# Fitting a nanobody to a tryptophan on a head-tail adaptor protein

A tryptophan lay on a strand of the target, a bacterial head-tail adaptor protein, with a phenylalanine, a leucine and several charged residues around it. Its indole ring offered a binder both a broad nonpolar face and a hydrogen bond donor. The binder was a nanobody of 124 residues, and each variant was made from the best design so far, called the baseline. All structures and binding effects described here were computed, not measured.

Target sequence: MPAFSGALDLLFADPNLAQEAWHRDSEGQFTRIRIIMRRNDDVTTFGAARLVSETLRFDVRVSELPAPRPDEQILLGEETFLIQGEPIRDRERLIWTIEAAPA

Starting nanobody: QVQLVESGGGLVQTGDSLRLSCAASGRTFDIVAMGWFRQAPGKERELVAAIEWSNGISYYADFAKGRFTISRDNAKNMLYLRMSSLKPEDTAVYYCAALGRDGTTLSASNFVYWGQGTQVTVSS

A model of the two together, with the target as the first chain:
């Protein structure tokens, strides 16, 4: 196992950085994952308009979620997000970056 | 070791409501979620609904959404499934199941503890 993947596992285990969520695929299967959530930096909005157009980025380990697809769901607590566009894998192919919007 | 016992099944008519109950006993502290599965003759077991044990957040199969409600009573170690607007397609054996800490999906293969099942039959 590469040493980098071990450090990555520690990062995603940190409760201050990562949180539990579920991915639901197009066939309805739920998979438990840990995500690191980031907001888009370029939000120029006033209150309600910001809430309507909000898009988030989720990082998730490829080892937990090998094949995320557009329009699949990320469930975080009682909120549901739809994956927007193709997830992007990092150069090391260890992390997916997924853009998603409230369903 | 956890034991699960379902009750509340029976014969009902299309449009009726029914509530299933599941009593959990034994070493329940390792359970992270509980759920209901169903199996019609000749078909695979399929998830109906699941609920996270600590926080009560619930998840539903598409066919169940809007018609079925999963709930739990942690003090009594009880899991419930209220089914409304029942259809003949809902005819199946319904199973209570529990997911341990090592489970990573809500597929039947990840659930470790299972009840014996209770029959629900919905006539036209």
């Amino acid at each position: 196992m590469p040493a980098f993947s071990g450090a990555l596992d520690l990062l995603f285990a940190d409760p201050n950085l990562a949180q539990e969520a579920w991915h639901r695929d197009s066939e309805g299967q739920f998979t438990r994952i840990r995500i690191i959530m980031r907001r888009n930096d370029d939000v120029t909005t006033f209150g309600a308009a910001r809430l309507v157009s909000e898009t988030l980025r989720f990082d998730v380990r490829v080892s937990e979620l090998p094949a995320p697809r557009p329009d699949e769901q990320i469930l975080l607590g009682e909120e549901t997000f739809l994956i927007q566009g193709e997830p992007i894998r990092d150069r090391e192919r260890l992390i997916w970056t997924i853009e998603a919007a409230p369903a | 070791q956890v034991q699960l016992v379902e009750s509340g099944g029976g014969l009902v008519q299309t449009g009726d409501s029914l509530r299933l109950s599941c009593a959990a006993s034994g070493r329940t502290f390792d359970i992270v979620a509980m759920g209901w599965f169903r199996q019609a003759p000749g078909k695979e077991r399929e998830l109906v609904a699941a609920i996270e044990w600590s926080n009560g957040i619930s998840y539903y199969a598409d066919f169940a959404k809007g018609r079925f409600t999963i709930s739990r009573d942690n003090a009594k170690n009880m899991l419930y499934l209220r089914m409304s607007s029942l259809k003949p397609e809902d005819t199946a054996v319904y199973y209570c199941a529990a997911l341990g800490r090592d489970g990573t999906t809500l597929s039947a293969s990840n659930f470790v503890y299972w009840g014996q099942g209770t029959q629900v039959t919905v006539s036209s």

In the starting model, the binder's CDR2 loop made hydrogen bonds to target Trp22 through Glu52 and Tyr59. Its CDR3 loop made backbone hydrogen bonds to target Gln29, Phe30 and Arg32. From the binder's framework, Leu47 rested against target Phe30, and Asp62 formed a salt bridge with target Arg24, which also lay near the like charge of binder Lys65.

## 1. V32E+I57K

V32E+I57K was predicted to destabilize the complex severely. In the baseline, binder Val32 in CDR1 grazed target Arg32, and binder Ile57 in CDR2 lay against target Gly77. The variant could not be placed reliably, so its contacts were unknown. Both edits exchanged a nonpolar side chain for a charge, which is costly to strip of water, but neither was tested alone.

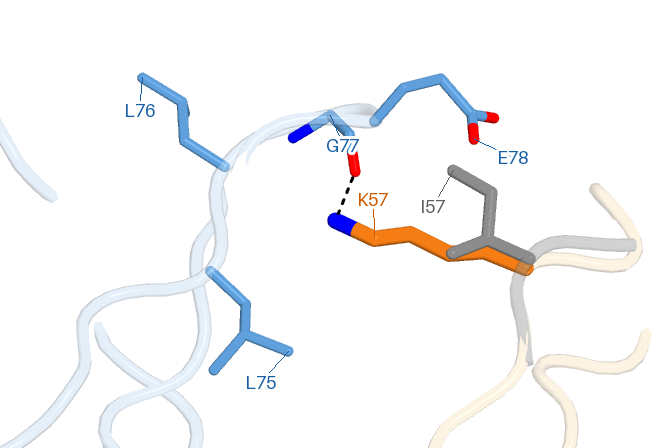
Binder edit I57K near target Leu75, Leu76, Gly77 and Glu78, with the old side chain in gray, the new one in orange and target residues in blue. Only one of the repeated predictions is pictured each time, with dashes for its possible hydrogen bonds; the discussion ignores those that don't recur across predictions.

## 2. T104V+L106A

The T104V+L106A edits badly compromised predicted affinity. Both CDR3 positions had paired backbone to backbone with the target, Thr104 with target Arg32 and Leu106 with target Phe30. The leucine side chain also nestled against target Trp22 and Phe30. No dependable binding arrangement emerged for the variant. Alanine probably left those rings poorly covered, although the valine may have contributed.

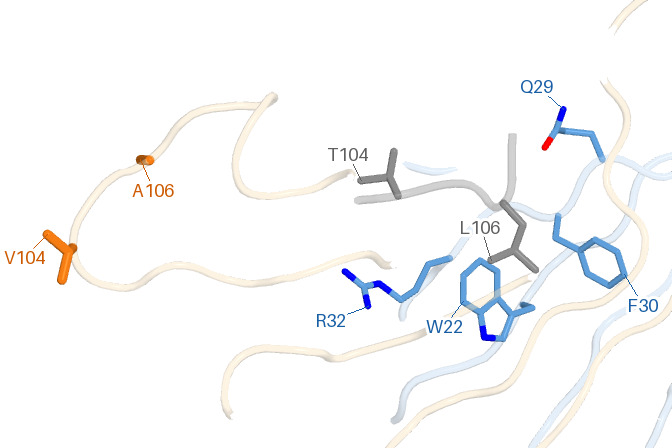
L106A and T104V laid onto the baseline's pose, with target Trp22, Gln29, Phe30 and Arg32.

## 3. S58A+T104R

Against the target, S58A+T104R was predicted to perform better than the baseline, and both edits were carried forward. Binder position 58 in CDR2 had no persistent target contact before or after. Binder Arg104 kept the backbone pairing with target Arg32, and added hydrogen bonds to the backbones of target Arg32 and Glu64 and a salt bridge to Glu64, a helix residue. Arginine's reach and charge made it the likelier source of the gain, though it was not isolated.

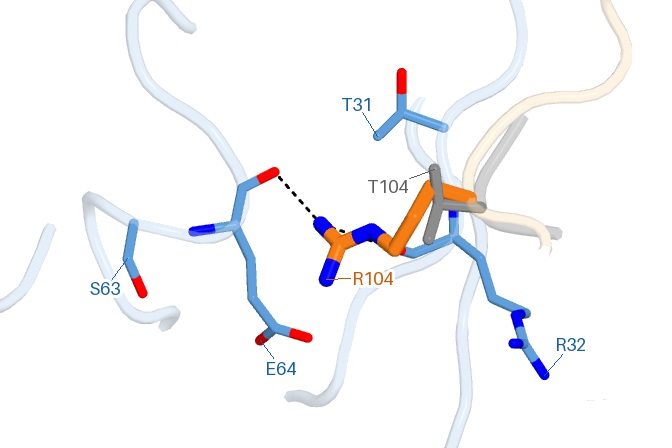
T104R with target Thr31, Arg32, Ser63 and Glu64.

## 4. G100H+D102K

Following G100H+D102K, computed affinity fell far below the baseline's. In CDR3, Gly100 had only brushed target Arg32, and binder Asp102 had held no steady contact. Those contacts did not explain why the variant lacked a credible fit. One possibility was a change in the shape of the loop, on which its backbone hydrogen bonds depended.

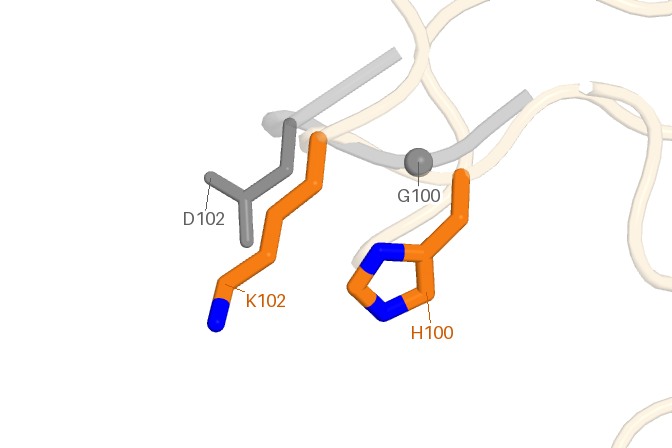
G100H and D102K in the binder, with no target residue near enough to draw.

## 5. R104K

When introduced into this binder, R104K had little effect on predicted binding, and the baseline kept arginine. Binder Lys104 preserved the backbone pairing with target Arg32 but lost the additional hydrogen bonds and the salt bridge to target Glu64. That bridge therefore seemed dispensable. A long, positively charged side chain may have been enough here, even without a specific partner.

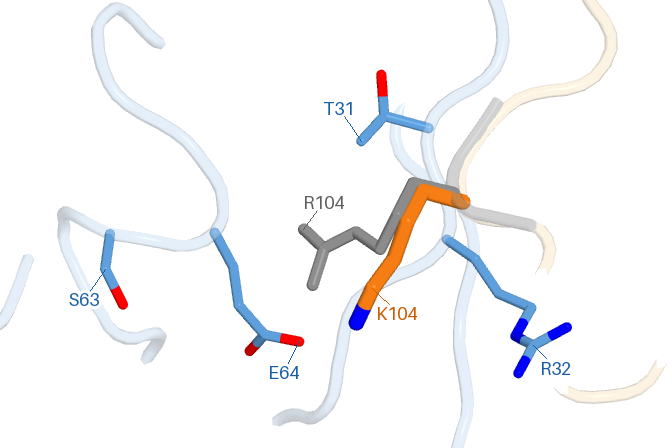
R104K beside target Thr31, Arg32, Ser63 and Glu64.

## 6. T105D

T105D was expected to weaken the complex greatly. Binder Thr105 had leaned on target Thr31, between the two CDR3 residues that paired with the target's backbone. This edit alone left the binder without a convincing position. Threonine is branched near the backbone and suits extended strands, whereas aspartate suits them poorly and prefers to stay hydrated. Either difference could have disturbed the pairing.

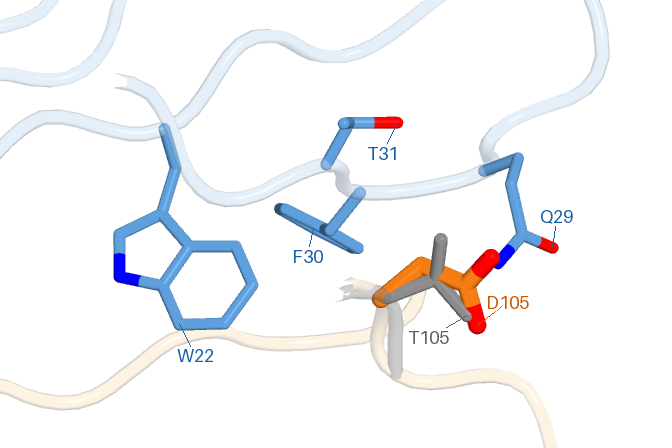
T105D with target Trp22, Gln29, Phe30 and Thr31.

## 7. G103Q+T105I

G103Q+T105I strongly destabilized the modelled complex. Binder Gly103 had made a backbone hydrogen bond to target Arg32, and binder Thr105 had met target Thr31, but the new interface was too uncertain to read. Glycine can adopt backbone angles that other residues resist, so glutamine may have strained the loop. Isoleucine kept threonine's branching, yet its extra bulk or missing hydroxyl could also have mattered.

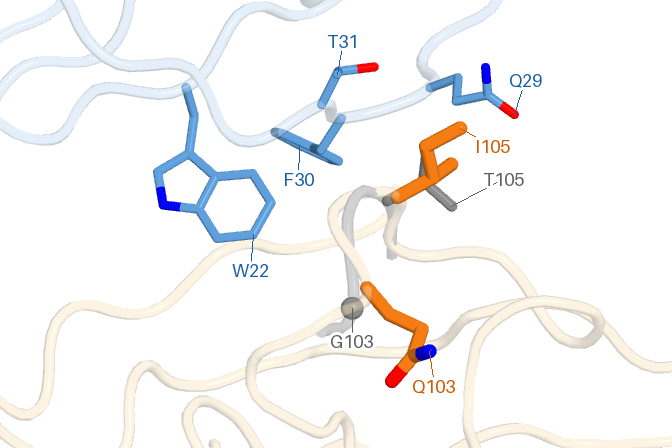
T105I and G103Q with target Trp22, Gln29, Phe30 and Thr31.

## 8. R101L+R104H

The R101L+R104H edits compromised predicted affinity. Binder Arg101 had hydrogen bonded through its backbone to target Arg32, which the leucine only skimmed. Binder His104 retained its backbone pairing but gave up arginine's extra hydrogen bonds and the salt bridge to target Glu64. Lysine had shed those same contacts without penalty, so the loss more plausibly came from position 101, or from histidine being shorter and mostly uncharged.

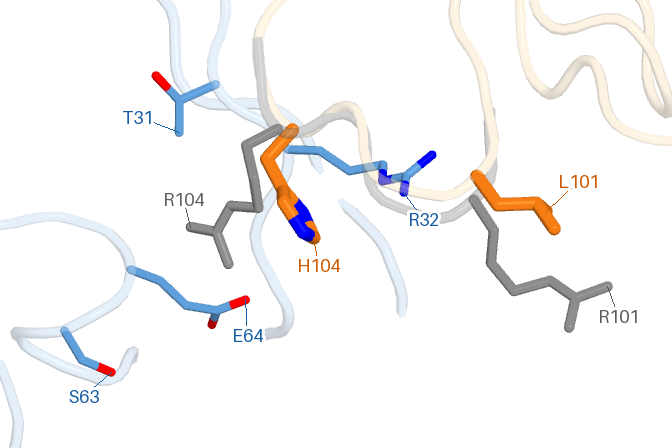
R104H and R101L with target Thr31, Arg32, Ser63 and Glu64.

## 9. E52F+L106V

The E52F+L106V variant performed far worse than the baseline in the predictions. Both edits altered partners of target Trp22: binder Glu52 had hydrogen bonded to it, and binder Leu106 had covered it along with target Phe30. No trustworthy complex was obtained. Phenylalanine cannot replace glutamate's hydrogen bond, and valine has less reach than leucine, so either edit could have been responsible.

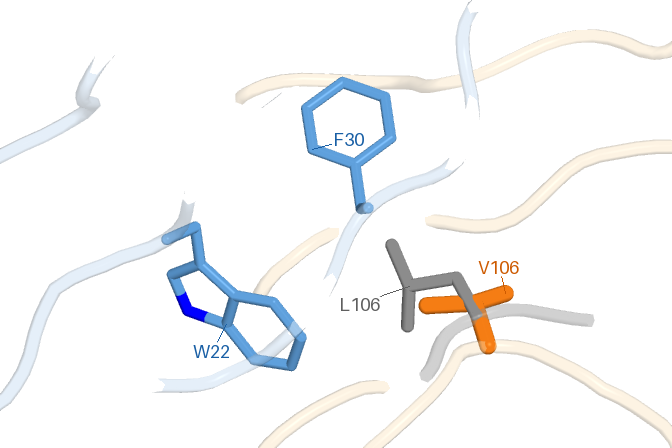
L106V with target Trp22 and Phe30.

## 10. G100R+G103L

Relative to the baseline, predicted affinity decreased steeply after G100R+G103L. Both CDR3 glycines had contacted target Arg32, Gly100 faintly and Gly103 through a backbone hydrogen bond, and the variant's placement was unresolved. A new arginine might have repelled target Arg32. Alternatively, binder position 103 may have needed glycine, which would also fit variant 7.

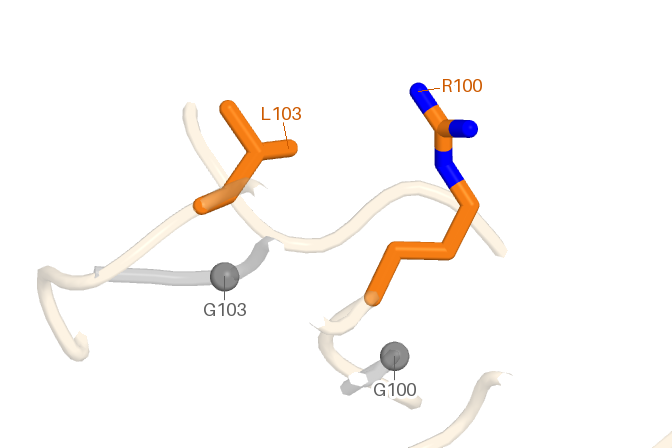
G103L and G100R in the binder, with no target residue close enough to show.

## 11. G100L+R101P

Introducing G100L+R101P improved predicted binding, and this variant became the baseline. Binder Leu100 had no lasting target contact, whereas the glycine had grazed target Arg32. Binder Pro101 kept the backbone hydrogen bond to that arginine.

No new contact explained the gain. Proline may have stiffened CDR3 in a useful shape, or removing a positive charge near target Arg32 may have helped, provided the backbone bond survived. The leucine's share was unknown, but position 100 evidently did not require glycine.

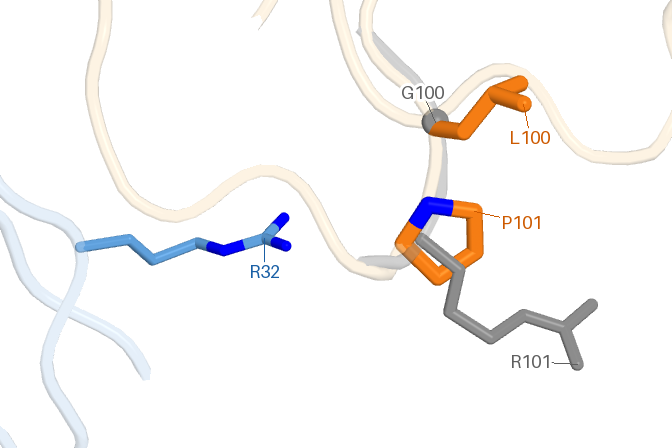
R101P and G100L with target Arg32.

## 12. V32Y

V32Y was expected to strengthen the complex, and it joined the baseline. Where the CDR1 valine had scarcely reached target Arg32, the tyrosine settled against it. An aromatic ring can lie along arginine's flat, charged end, a plausible reason why it suited this spot. Elsewhere, binder Tyr60 in the framework gained a backbone hydrogen bond to target Arg24, so part of the benefit may have been indirect.

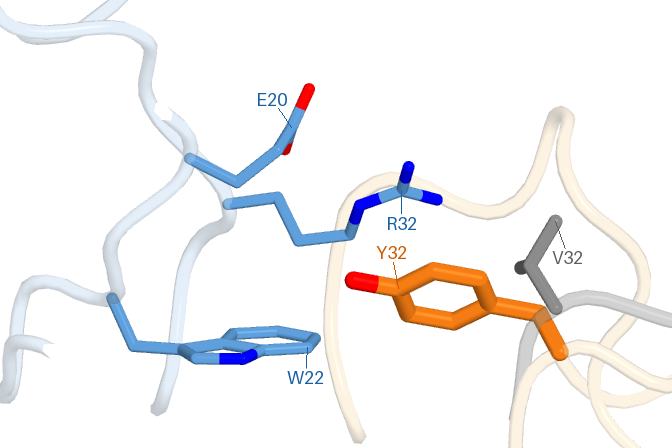
V32Y with target Glu20, Trp22 and Arg32.

## 13. Y59W+R104I

Y59W+R104I was computed to destabilize the complex drastically. Binder Tyr59 had hydrogen bonded to target Trp22 and fitted among target Trp22, Phe30 and Leu75. Binder Arg104 had bridged to target Glu64, though it now also lay near the like charge of target Arg32. The variant gave no reliable geometry. Tryptophan may have been too large for the cluster, while isoleucine lacked the length and charge that arginine and lysine shared.

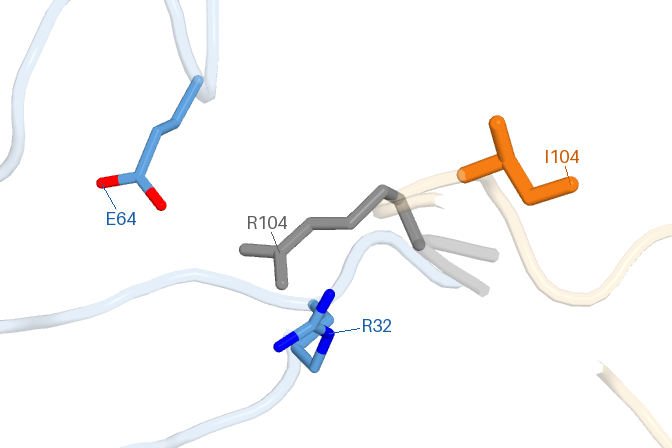
R104I with target Arg32 and Glu64.

## 14. Y59F+L99F

The Y59F+L99F edits left predicted affinity about the same and were not carried forward. Binder Phe59 lost the hydrogen bond to target Trp22 but stayed against target Trp22, Phe30 and Leu75. In CDR3, Phe99 pressed against target Trp22 and Arg32, where leucine had only brushed the tryptophan. Binder Thr105 also shifted, resting on target Gln29 and trading its packing with target Thr31 for a hydrogen bond. The ring at position 59 seemed to matter more than its hydroxyl, although the new contacts could have masked a loss.

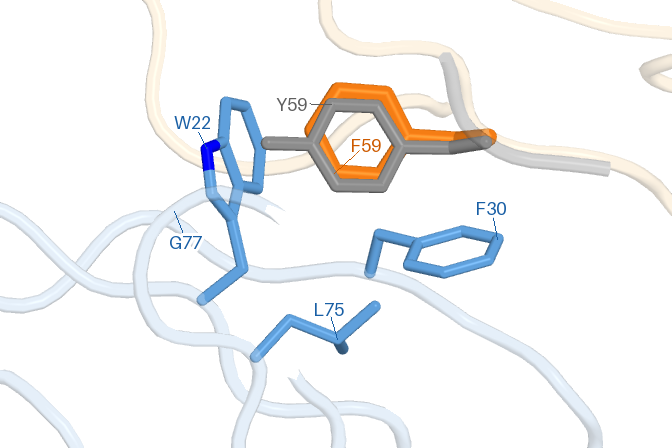
Y59F with target Trp22, Phe30, Leu75 and Gly77.

## 15. I57V+Y59G

Against the target, I57V+Y59G was predicted to fare far worse than the baseline. Binder Ile57 had lain along the target loop at Gly77 and Glu78, and binder Tyr59 had covered the nonpolar cluster around target Trp22. The variant could not be seated with any certainty. Losing the entire ring was probably more damaging than trimming isoleucine by one carbon, but the two effects were not separated.

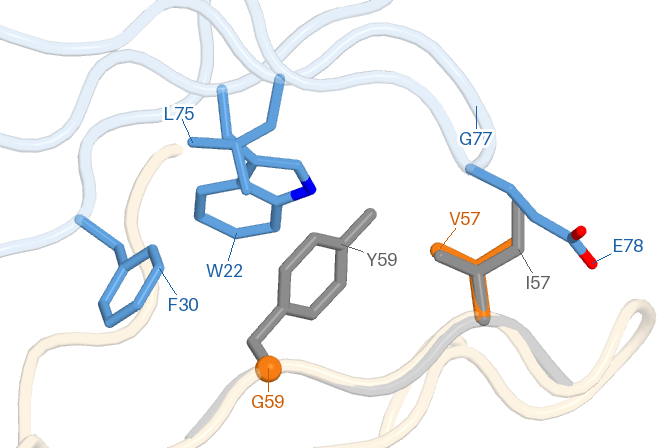
Y59G and I57V laid onto the baseline's pose, with target Trp22, Phe30, Leu75, Gly77 and Glu78.

## 16. L106W

In this binder, L106W greatly impaired modelled binding. Binder Leu106 had fitted against target Trp22 and Phe30 while its backbone paired with the latter, and no well-defined complex remained after the edit. The indole probably could not fit without pushing the backbones apart. Alanine and valine had also fared badly here, albeit alongside other edits, which suggested a space closely matched to leucine.

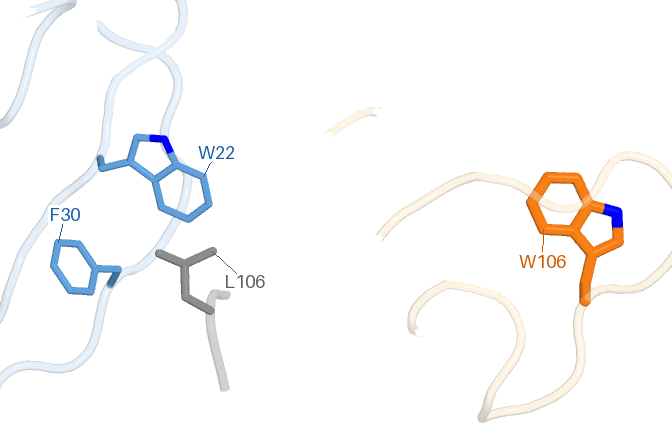
L106W laid onto the baseline's pose, with target Trp22 and Phe30.

## The final design and what the target wanted

The best design was variant 12, which carried V32Y+S58A+G100L+R101P+T104R. It was predicted to bind far better than the starting nanobody, with moderate confidence in its modelled interface.

Final nanobody: QVQLVESGGGLVQTGDSLRLSCAASGRTFDIYAMGWFRQAPGKERELVAAIEWSNGIAYYADFAKGRFTISRDNAKNMLYLRMSSLKPEDTAVYYCAALLPDGRTLSASNFVYWGQGTQVTVSS

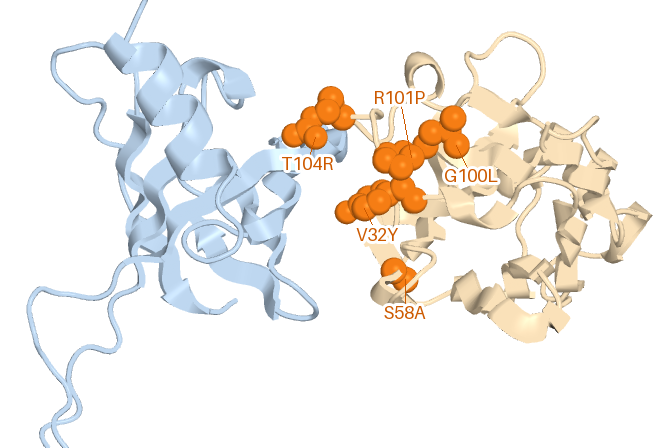
The whole final complex, with the target in pale blue, the binder in pale orange and the side chains that differ from the start as orange spheres.

The predictions favored a binder that covered target Trp22 and Phe30 with closely sized side chains: leucine at position 106 and tyrosine, or perhaps phenylalanine, at 59. Binder Leu47, Glu52, Ile57 and Asp62 supplied supporting contacts, though none was tested alone.

They also favored a CDR3 whose backbone ran along the target strand from Phe30 to Arg32, with glycine at 103, a long positive side chain at 104 and threonine at 105. Around target Arg32, predicted binding benefited from tyrosine at binder position 32 and from binder Leu100 and Pro101 taken together.

The clearest things to avoid were aspartate at binder position 105 and tryptophan at 106. On the weaker evidence of paired edits, the predictions also disfavored shrinking binder Leu106, replacing Gly103 or Glu52, removing or enlarging the ring at 59, and introducing charges at binder positions 32, 57 or 100.